# Fitting a nanobody to a YkuS family protein

How does a binder grip a surface where greasy side chains, acidic groups and exposed backbone lie side by side? Burying the hydrophobic groups is favourable, but polar groups stripped of water need new partners. That is the problem posed by this site on a YkuS family protein from Syntrophomonadaceae, whose sequence here may represent a single domain. Every structure and outcome below is a computed view of the interface, not a laboratory measurement.

Target: MNKVVAVDDGLAPVKNFLTEQGCRIINIDAARNQKVDAVILSGMDRNFLGMSDIMIDAPVVSAEGMSPEEIWMAIKQVSRDLQ

Starting nanobody: QVQLVESGGGLVQAGGSLRLSCAVSGRTSNILLAGWFRQAPGKEREFVATIDFLGGRTLYADSVKGRFTISRDTAKNMVFLQMNSLKIEDTALYYCAVSLVLRLSRLGQPEQYAYWGQGTQVTVSS

The two are predicted to dock like this:
């Protein structure tokens, strides 16, 4: 399945893991111009002003202290569309 | 792991007030959503209120709007439910719940919450 996941800067292990799962990775800033299936933030200290419309339709996870597998599991638990 | 402990329940007369507290411990830095649910005997768990941790948005069930207020204290990892003008119909076991995932279209859905407390009983009498 070709899911589109917006991932914050500096999360290479997460990007690598999601690519292995078949996801297409885009930058958070690019997510404003297209529909995404999930959003992965590096932490809680983010500028969310431009993200509110994205967050209505896609699950959001903060990656701080989580492994890529934990992030994926959290998203799957609340969104079956990523299966 | 996240653990939640509710407190502040009890017996109160109709028209009275209670404040419920939820102490959250464990992996708290990733929590993006907190909510309150309730369950009366023989009924399904019902959404009461939720607060998102990114934008501070709140959502309330229609049955409690104007009477209940959800809030949080980030520094203390606490979530609160202020319940005013209580009615007999508010009698239930009240649960605190949190999620590591925020999905704004699903805020009232119990399936979106990964961690739950044991509940605190609220009983409203005439």
């Amino acid at each position: 399945m070709n899911k589109v996941v917006a991932v914050d800067d500096g999360l290479a292990p997460v990007k690598n893991f999601l690519t292995e799962q078949g996801c297409r990775i885009i930058n958070i800033d690019a997510a404003r111009n297209q529909k995404v299936d999930a959003v992965i933030l590096s932490g809680m200290d983010r500028n969310f002003l431009g993200m509110s419309d994205i967050m209505i339709d896609a699950p959001v996870v903060s990656a701080e202290g989580m492994s890529p597998e934990e992030i994926w599991m959290a998203i799957k638990q609340v969104s079956r569309d990523l299966q | 792991q996240v653990q939640l402990v509710e407190s502040g329940g009890g017996l109160v007369q109709a028209g009275g007030s209670l404040r419920l507290s939820c102490a959250v411990s464990g992996r708290t830095s990733n929590i993006l959503l907190a909510g309150w649910f309730r369950q009366a005997p023989g009924k399904e768990r019902e959404f009461v209120a939720t607060i998102d941790f990114l934008g501070g948005r709140t959502l309330y069930a229609d049955s409690v709007k104007g009477r209940f207020t959800i809030s949080r204290d980030t520094a203390k990892n606490m979530v609160f439910l202020q319940m005013n003008s209580l009615k007999i119909e508010d009698t239930a076991l009240y649960y605190c719940a949190v999620s590591l995932v925020l999905r704004l279209s699903r805020l009232g859905q119990p399936e979106q919450y990964a961690y739950w407390g044991q509940g605190t009983q609220v009983t409203v009498s005439s």

Numbering is sequential along each chain, without an antibody scheme. The binder starts with all three recognition loops in contact. In CDR1, Arg27 forms a salt bridge with target Glu70, while Asn30 and Leu32 meet the region around target Ser62. In CDR2, Leu54 rests on target Met44. In CDR3, Val101 nestles among target Pro59, Val61, Ala74 and Val78, and its neighbours Leu102 and Arg103 also make contact.

Every change is made in the binder, and each variant is built on and compared with the current lead, the best design so far.

## 1. Position 102

How does changing leucine 102 to alanine alter the way the binder recognises the target?

Prediction: Recognition worsens, so the starting design remains the current lead.

Alanine keeps leucine's backbone hydrogen bond with target Val60, but the binder shifts. Ala102 now meets target Phe48, and binder Ser29 and Leu33 gain contacts too. Meanwhile, binder Asn30 loses its hydrogen bonds to the backbone of target Ser62 and Glu64, and binder Leu32 leaves target Met44. Leucine's bulk may help set how the whole nanobody sits.

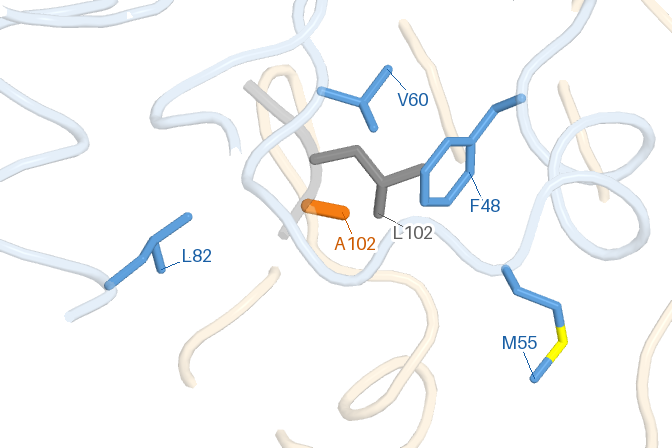
Leucine 102 to alanine, with the old side chain gray, the new one orange, and target Phe48, Met55, Val60 and Leu82 blue. Each close-up shows one of several predicted models, with close polar atoms joined by dashes; the discussion ignores those that don't recur across predictions.

## 2. Position 54

Would changing leucine 54 to tyrosine make this nanobody a worse binder or a better one?

Prediction: Far worse, and leucine stays.

Leu54 lies against target Met44, a natural pairing of nonpolar side chains. With tyrosine, the binder cannot be placed reliably on the target. The larger, hydroxyl-tipped ring may not fit there.

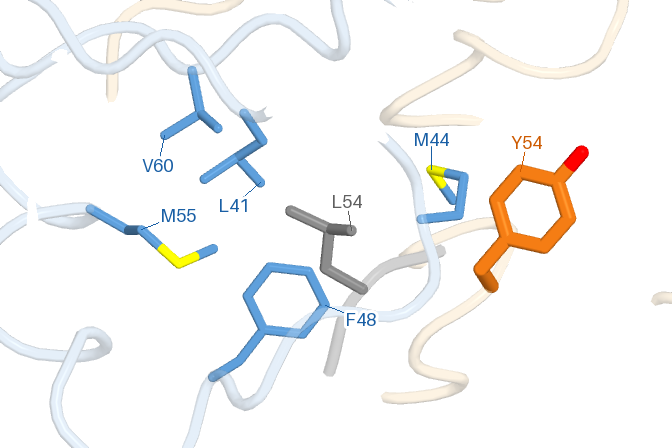
Leucine 54 to tyrosine, overlaid on the earlier pose, near target Leu41, Met44 and Phe48.

## 3. Positions 102 and 105

Would you expect changing leucine 102 to glutamine and serine 105 to alanine to destabilise the complex?

Prediction: Yes, it is likely much less stable. Neither change is kept.

In the current lead, Leu102 pairs with the backbone of target Val60, while Ser105, also in CDR3, has no consistent partner. The variant yields no dependable bound arrangement. A polar amide may be a poor substitute for leucine, but either change could be responsible.

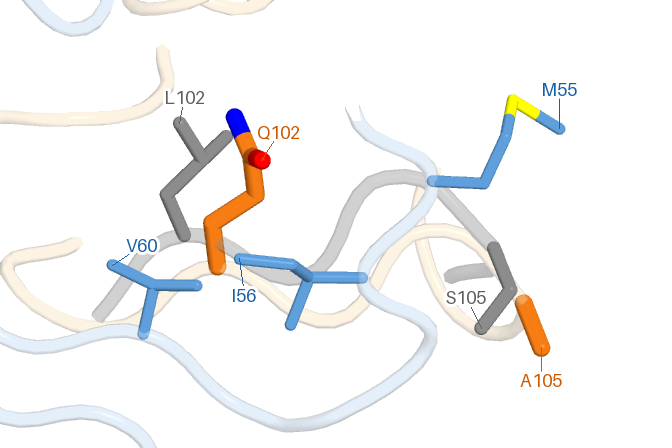
Leucine 102 to glutamine and serine 105 to alanine, with target Met55, Ile56 and Val60.

## 4. Position 114

If we change alanine 114 to tyrosine, is the complex more or less stable?

Prediction: About equally stable, so the current lead stands.

Ala114, late in CDR3, makes no lasting contact, whereas tyrosine reaches target Gln77. Touching a flexible polar side chain at the rim probably adds little.

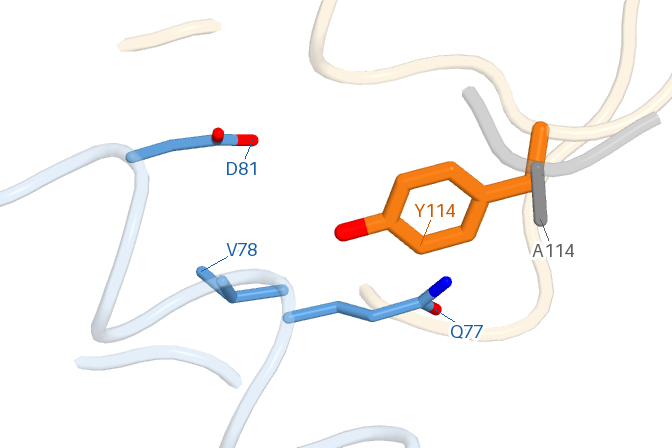
Alanine 114 to tyrosine, beside target Gln77, Val78 and Asp81.

## 5. Position 102

Does changing leucine 102 to valine cost us anything in binding?

Prediction: Yes, a great deal, and we keep leucine.

Where Leu102 pairs with target Val60, valine leaves the binder's placement uncertain. Valine is hydrophobic too, but shorter and branched next to the backbone. Taken with the alanine variant, this suggests that leucine's length and shape matter, although its one steady contact uses only backbone atoms.

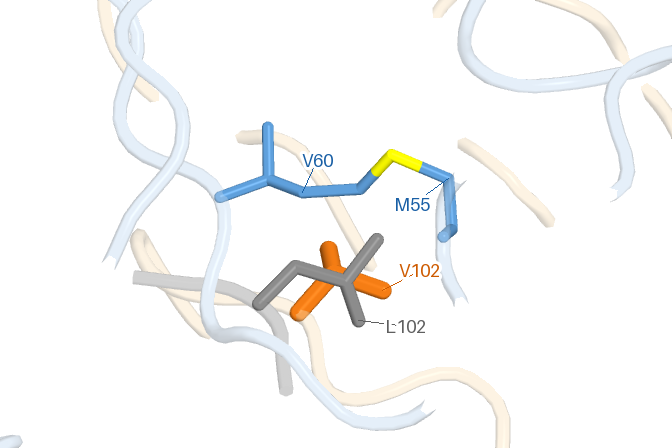
Leucine 102 to valine, with target Met55 and Val60.

## 6. Position 29

How does changing serine 29 to valine affect recognition of the target?

Prediction: Recognition is essentially unchanged, and the variant is set aside.

In CDR1, Ser29 grazes target Met44, and valine merely brushes target Glu64. Binder Arg103 also loses contact with target Ala58. Neither small residue at 29 seems to reach far enough to matter.

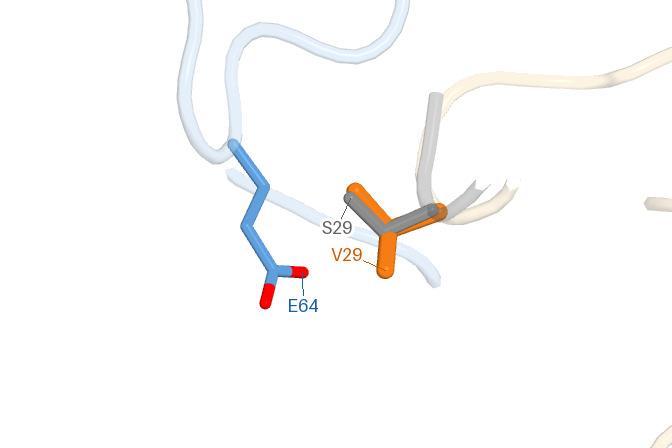
Serine 29 to valine, near target Glu64.

## 7. Positions 31 and 104

Would changing isoleucine 31 to phenylalanine and leucine 104 to phenylalanine make binding worse or better?

Prediction: Neither, so the current lead remains.

Position 31 in CDR1 skims target Met44 either way, and position 104 in CDR3 trades a glancing contact with target Met55 for one with Ile56. Binder Arg27 and Arg103 gain hydrogen bonds to the backbone of target Gly65 and Val78, respectively, while binder Leu54 leaves target Met44. These effects may cancel.

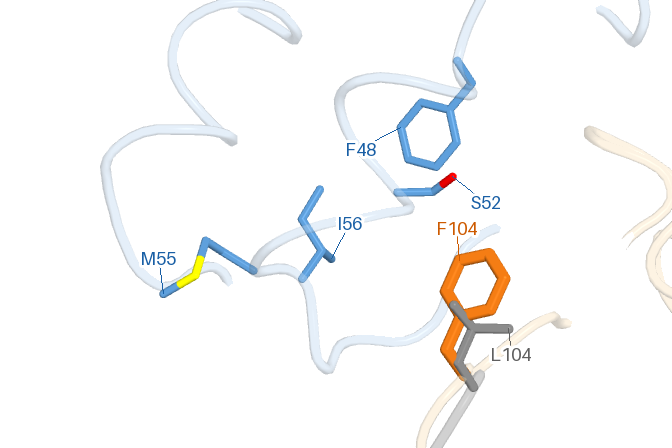
Leucine 104 to phenylalanine, with target Phe48, Ser52, Met55 and Ile56.

## 8. Positions 104 and 105

Would you expect changing leucine 104 to valine and serine 105 to phenylalanine to destabilise the complex?

Prediction: Yes, probably severely. Both changes are dropped.

Leu104 only grazes target Met55 and Ser105 has no regular partner, yet no convincing complex emerges once they are replaced. The contacts do not explain this, though an altered CDR3 shape might.

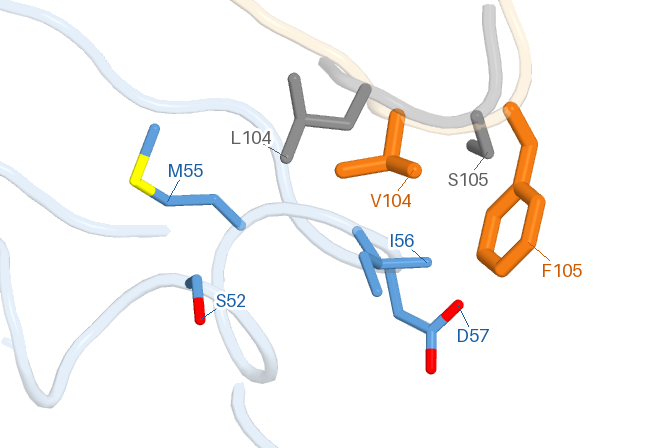
Leucine 104 to valine and serine 105 to phenylalanine, overlaid on the earlier pose, with target Ser52, Met55, Ile56 and Asp57.

## 9. Position 104

If we change only leucine 104 to phenylalanine, is the complex more or less stable?

Prediction: About equally stable, and leucine stays.

A faint contact with target Met55 gives way to a ring resting on target Ser52, and binder Arg103 reaches target Leu82. A small polar serine presumably offers the ring little hydrophobic surface to bury.

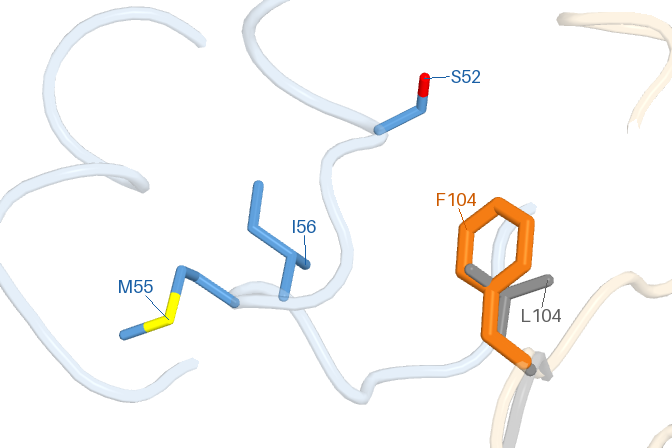
Leucine 104 to phenylalanine, near target Ser52, Met55 and Ile56.

## 10. Positions 29 and 32

Does changing serine 29 to leucine and leucine 32 to isoleucine cost us any binding?

Prediction: No, it gains binding, and this variant becomes the current lead.

Where serine only brushes target Met44, Leu29 lies against target Glu64. Ile32 keeps target Met44 and Val60 but gives up Val61 and Ser62. Binder Arg27 adds a hydrogen bond to the backbone of target Gly65, and binder Arg103 meets target Asp57. CDR1 may be better seated, but we cannot credit either change alone.

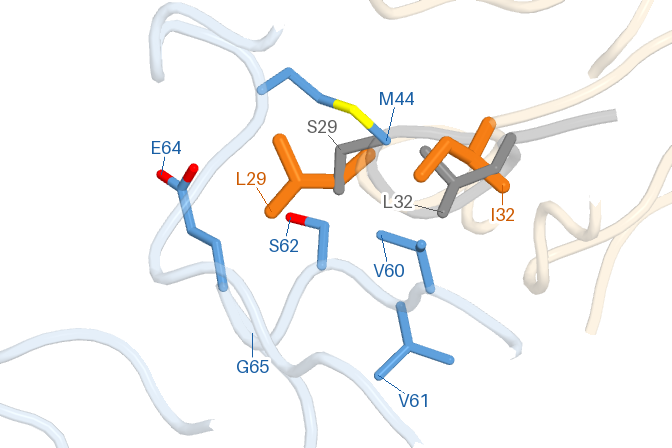
Serine 29 to leucine and leucine 32 to isoleucine, with target Met44, Val60, Val61, Ser62 and Glu64.

## 11. Position 103

How does changing arginine 103 to proline alter recognition?

Prediction: Recognition worsens sharply, and the current lead stands.

Arg103 hydrogen-bonds to the backbone of target Asp57 and lies along target Asp57, Ala58, Pro59 and Leu82. Proline gives no trustworthy placement. It removes the long side chain and constrains the backbone, which may also disturb neighbouring binder Leu102.

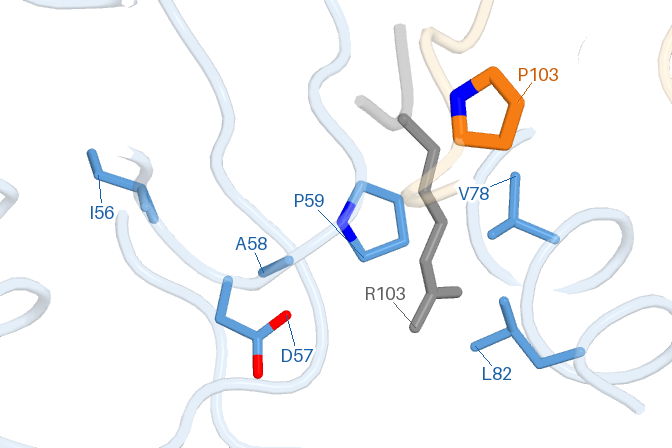
Arginine 103 to proline, with target Asp57, Ala58, Pro59 and Leu82.

## 12. Position 100

Would changing leucine 100 to arginine make binding worse or better?

Prediction: Neither worse nor better, so the change is not kept.

In CDR3, Leu100 lightly touches target Val60 and Val61. Arginine instead rests on target Met66, while binder Leu54 loses a contact it has in the current lead with target Phe48. Position 100 may be exposed enough to tolerate a charge.

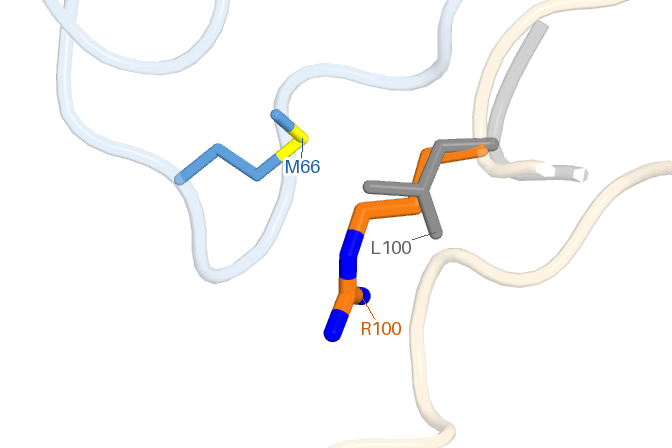
Leucine 100 to arginine, beside target Met66.

## 13. Position 105

Would you expect changing serine 105 to alanine to destabilise the complex?

Prediction: Yes, it is likely greatly destabilised. Serine stays.

In the current lead, Ser105 hydrogen-bonds to target Asp57. Without its hydroxyl, the binder finds no reliable position. That bond is a tempting explanation, but variants 3 and 8 also replace this serine and fare badly when it has no steady partner. Although both carry second changes, serine may also support the loop's shape.

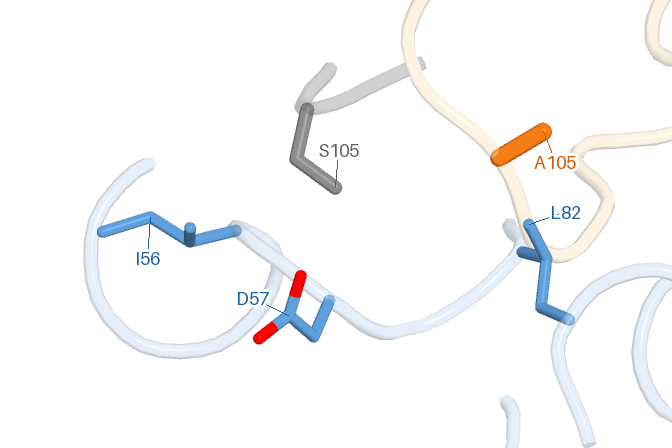
Serine 105 to alanine, overlaid on the earlier pose, with target Ile56, Asp57 and Leu82.

## 14. Position 103

If we change arginine 103 to tryptophan, is the complex more or less stable?

Prediction: More stable, making this variant the current lead.

Like arginine, tryptophan hydrogen-bonds to target Asp57 and covers target Asp57, Ala58 and Pro59. It gives up target Leu82 but reaches Val78 and Ser79 on the same helix. The broad indole ring probably suits this largely nonpolar patch while still offering a hydrogen bond donor.

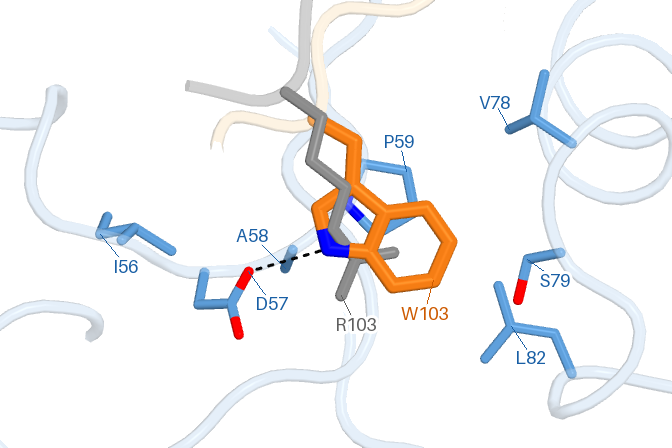
Arginine 103 to tryptophan, with target Asp57, Pro59, Val78, Ser79 and Leu82.

## 15. Positions 55 and 103

Does changing glycine 55 to tyrosine and tryptophan 103 to arginine cost us any binding?

Prediction: Yes, binding weakens, and neither change is kept.

In CDR2, Gly55 has no settled contact, whereas tyrosine meets target Phe48. Arg103 forms salt bridges with target Asp57 and Asp81 and keeps Pro59, but loses tryptophan's packing against Asp57, Ala58, Val78 and Ser79. Together with variant 14, this suggests that packing outweighs charge pairing here, though the tyrosine may share responsibility.

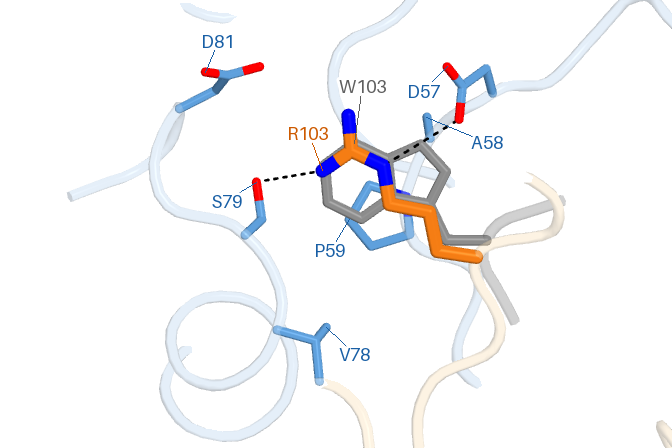
Tryptophan 103 to arginine, with target Asp57, Pro59, Val78 and Asp81.

## 16. Positions 54 and 100

How does changing leucine 54 to alanine and leucine 100 to methionine alter recognition?

Prediction: Recognition becomes far worse, so both leucines stay.

Leu54 presses against target Leu41 and Phe48, while alanine scarcely reaches target Arg46. Met100 keeps leucine's faint contacts with target Val60, Val61 and Met66. Lost hydrophobic packing at 54 is the likelier cause, but this variant does not isolate it.

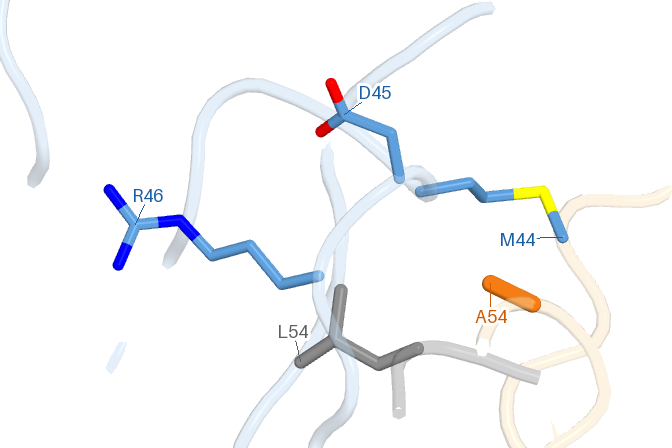
Leucine 54 to alanine, with the old binder overlaid on the new pose, near target Met44, Asp45 and Arg46.

## 17. Position 112

Would changing glutamine 112 to leucine make binding worse or better?

Prediction: Better, and the variant becomes the current lead.

In CDR3, Gln112 only skims target Val78. Leucine settles against both Val78 and Leu82, plausibly a better match for this greasy helix face than a polar amide. Binder Ser105 and Arg106 add hydrogen bonds to target Asp57 and Leu82, respectively, and binder Glu111 meets target Asp81, although binder Leu54 leaves target Phe48.

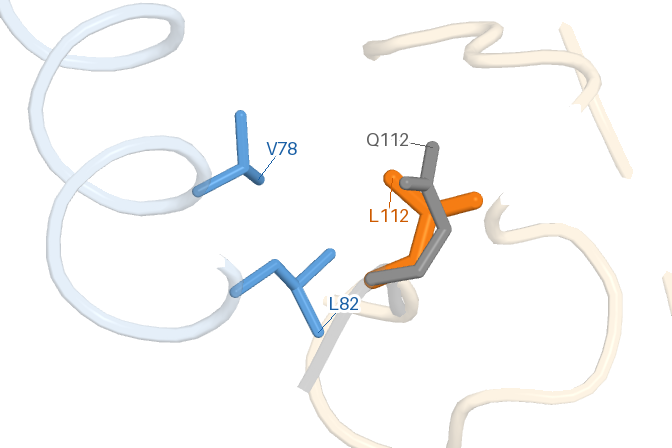
Glutamine 112 to leucine, with target Val78 and Leu82.

## What this target wants

Variant 17 is the best design overall, predicted to bind far better than the start and with a confidently modelled interface. It carries serine 29 to leucine, leucine 32 to isoleucine, arginine 103 to tryptophan and glutamine 112 to leucine.

Final nanobody: QVQLVESGGGLVQAGGSLRLSCAVSGRTLNIILAGWFRQAPGKEREFVATIDFLGGRTLYADSVKGRFTISRDTAKNMVFLQMNSLKIEDTALYYCAVSLVLWLSRLGQPELYAYWGQGTQVTVSS

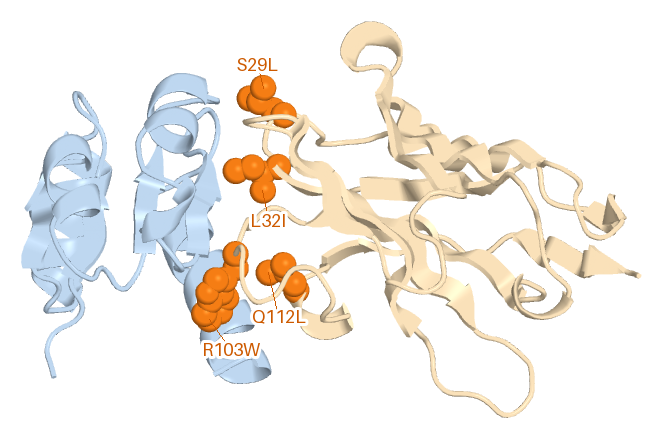
The final complex, with the target pale blue, the binder pale orange and side chains that differ from the start as orange spheres.

The predictions favour a CDR3 that covers the target's nonpolar surface around Pro59, Val78 and Leu82, using binder Val101, a broad aromatic ring at 103 and leucine at 112. They also favour leucine at 102, whose backbone pairs with target Val60, and serine at 105, offering a small hydroxyl group to target Asp57.

In CDR2, they favour a medium-sized aliphatic residue, Leu54, against target Leu41, Met44 and Leu49. In CDR1, Leu29 and Ile32 are favoured as a pair, while binder Arg27 and Asn30 supply a salt bridge and hydrogen bonds. Those two, like Val101, are never varied, so their importance is inferred from contacts alone.

The predictions argue against shortening binder Leu102, placing proline at 103 or tyrosine at 54, and removing the hydroxyl at 105. Extra aromatic bulk at binder positions 31, 104 and 114 brings no expected gain, so hydrophobic side chains appear best spent where the target has hydrophobic surface to meet them.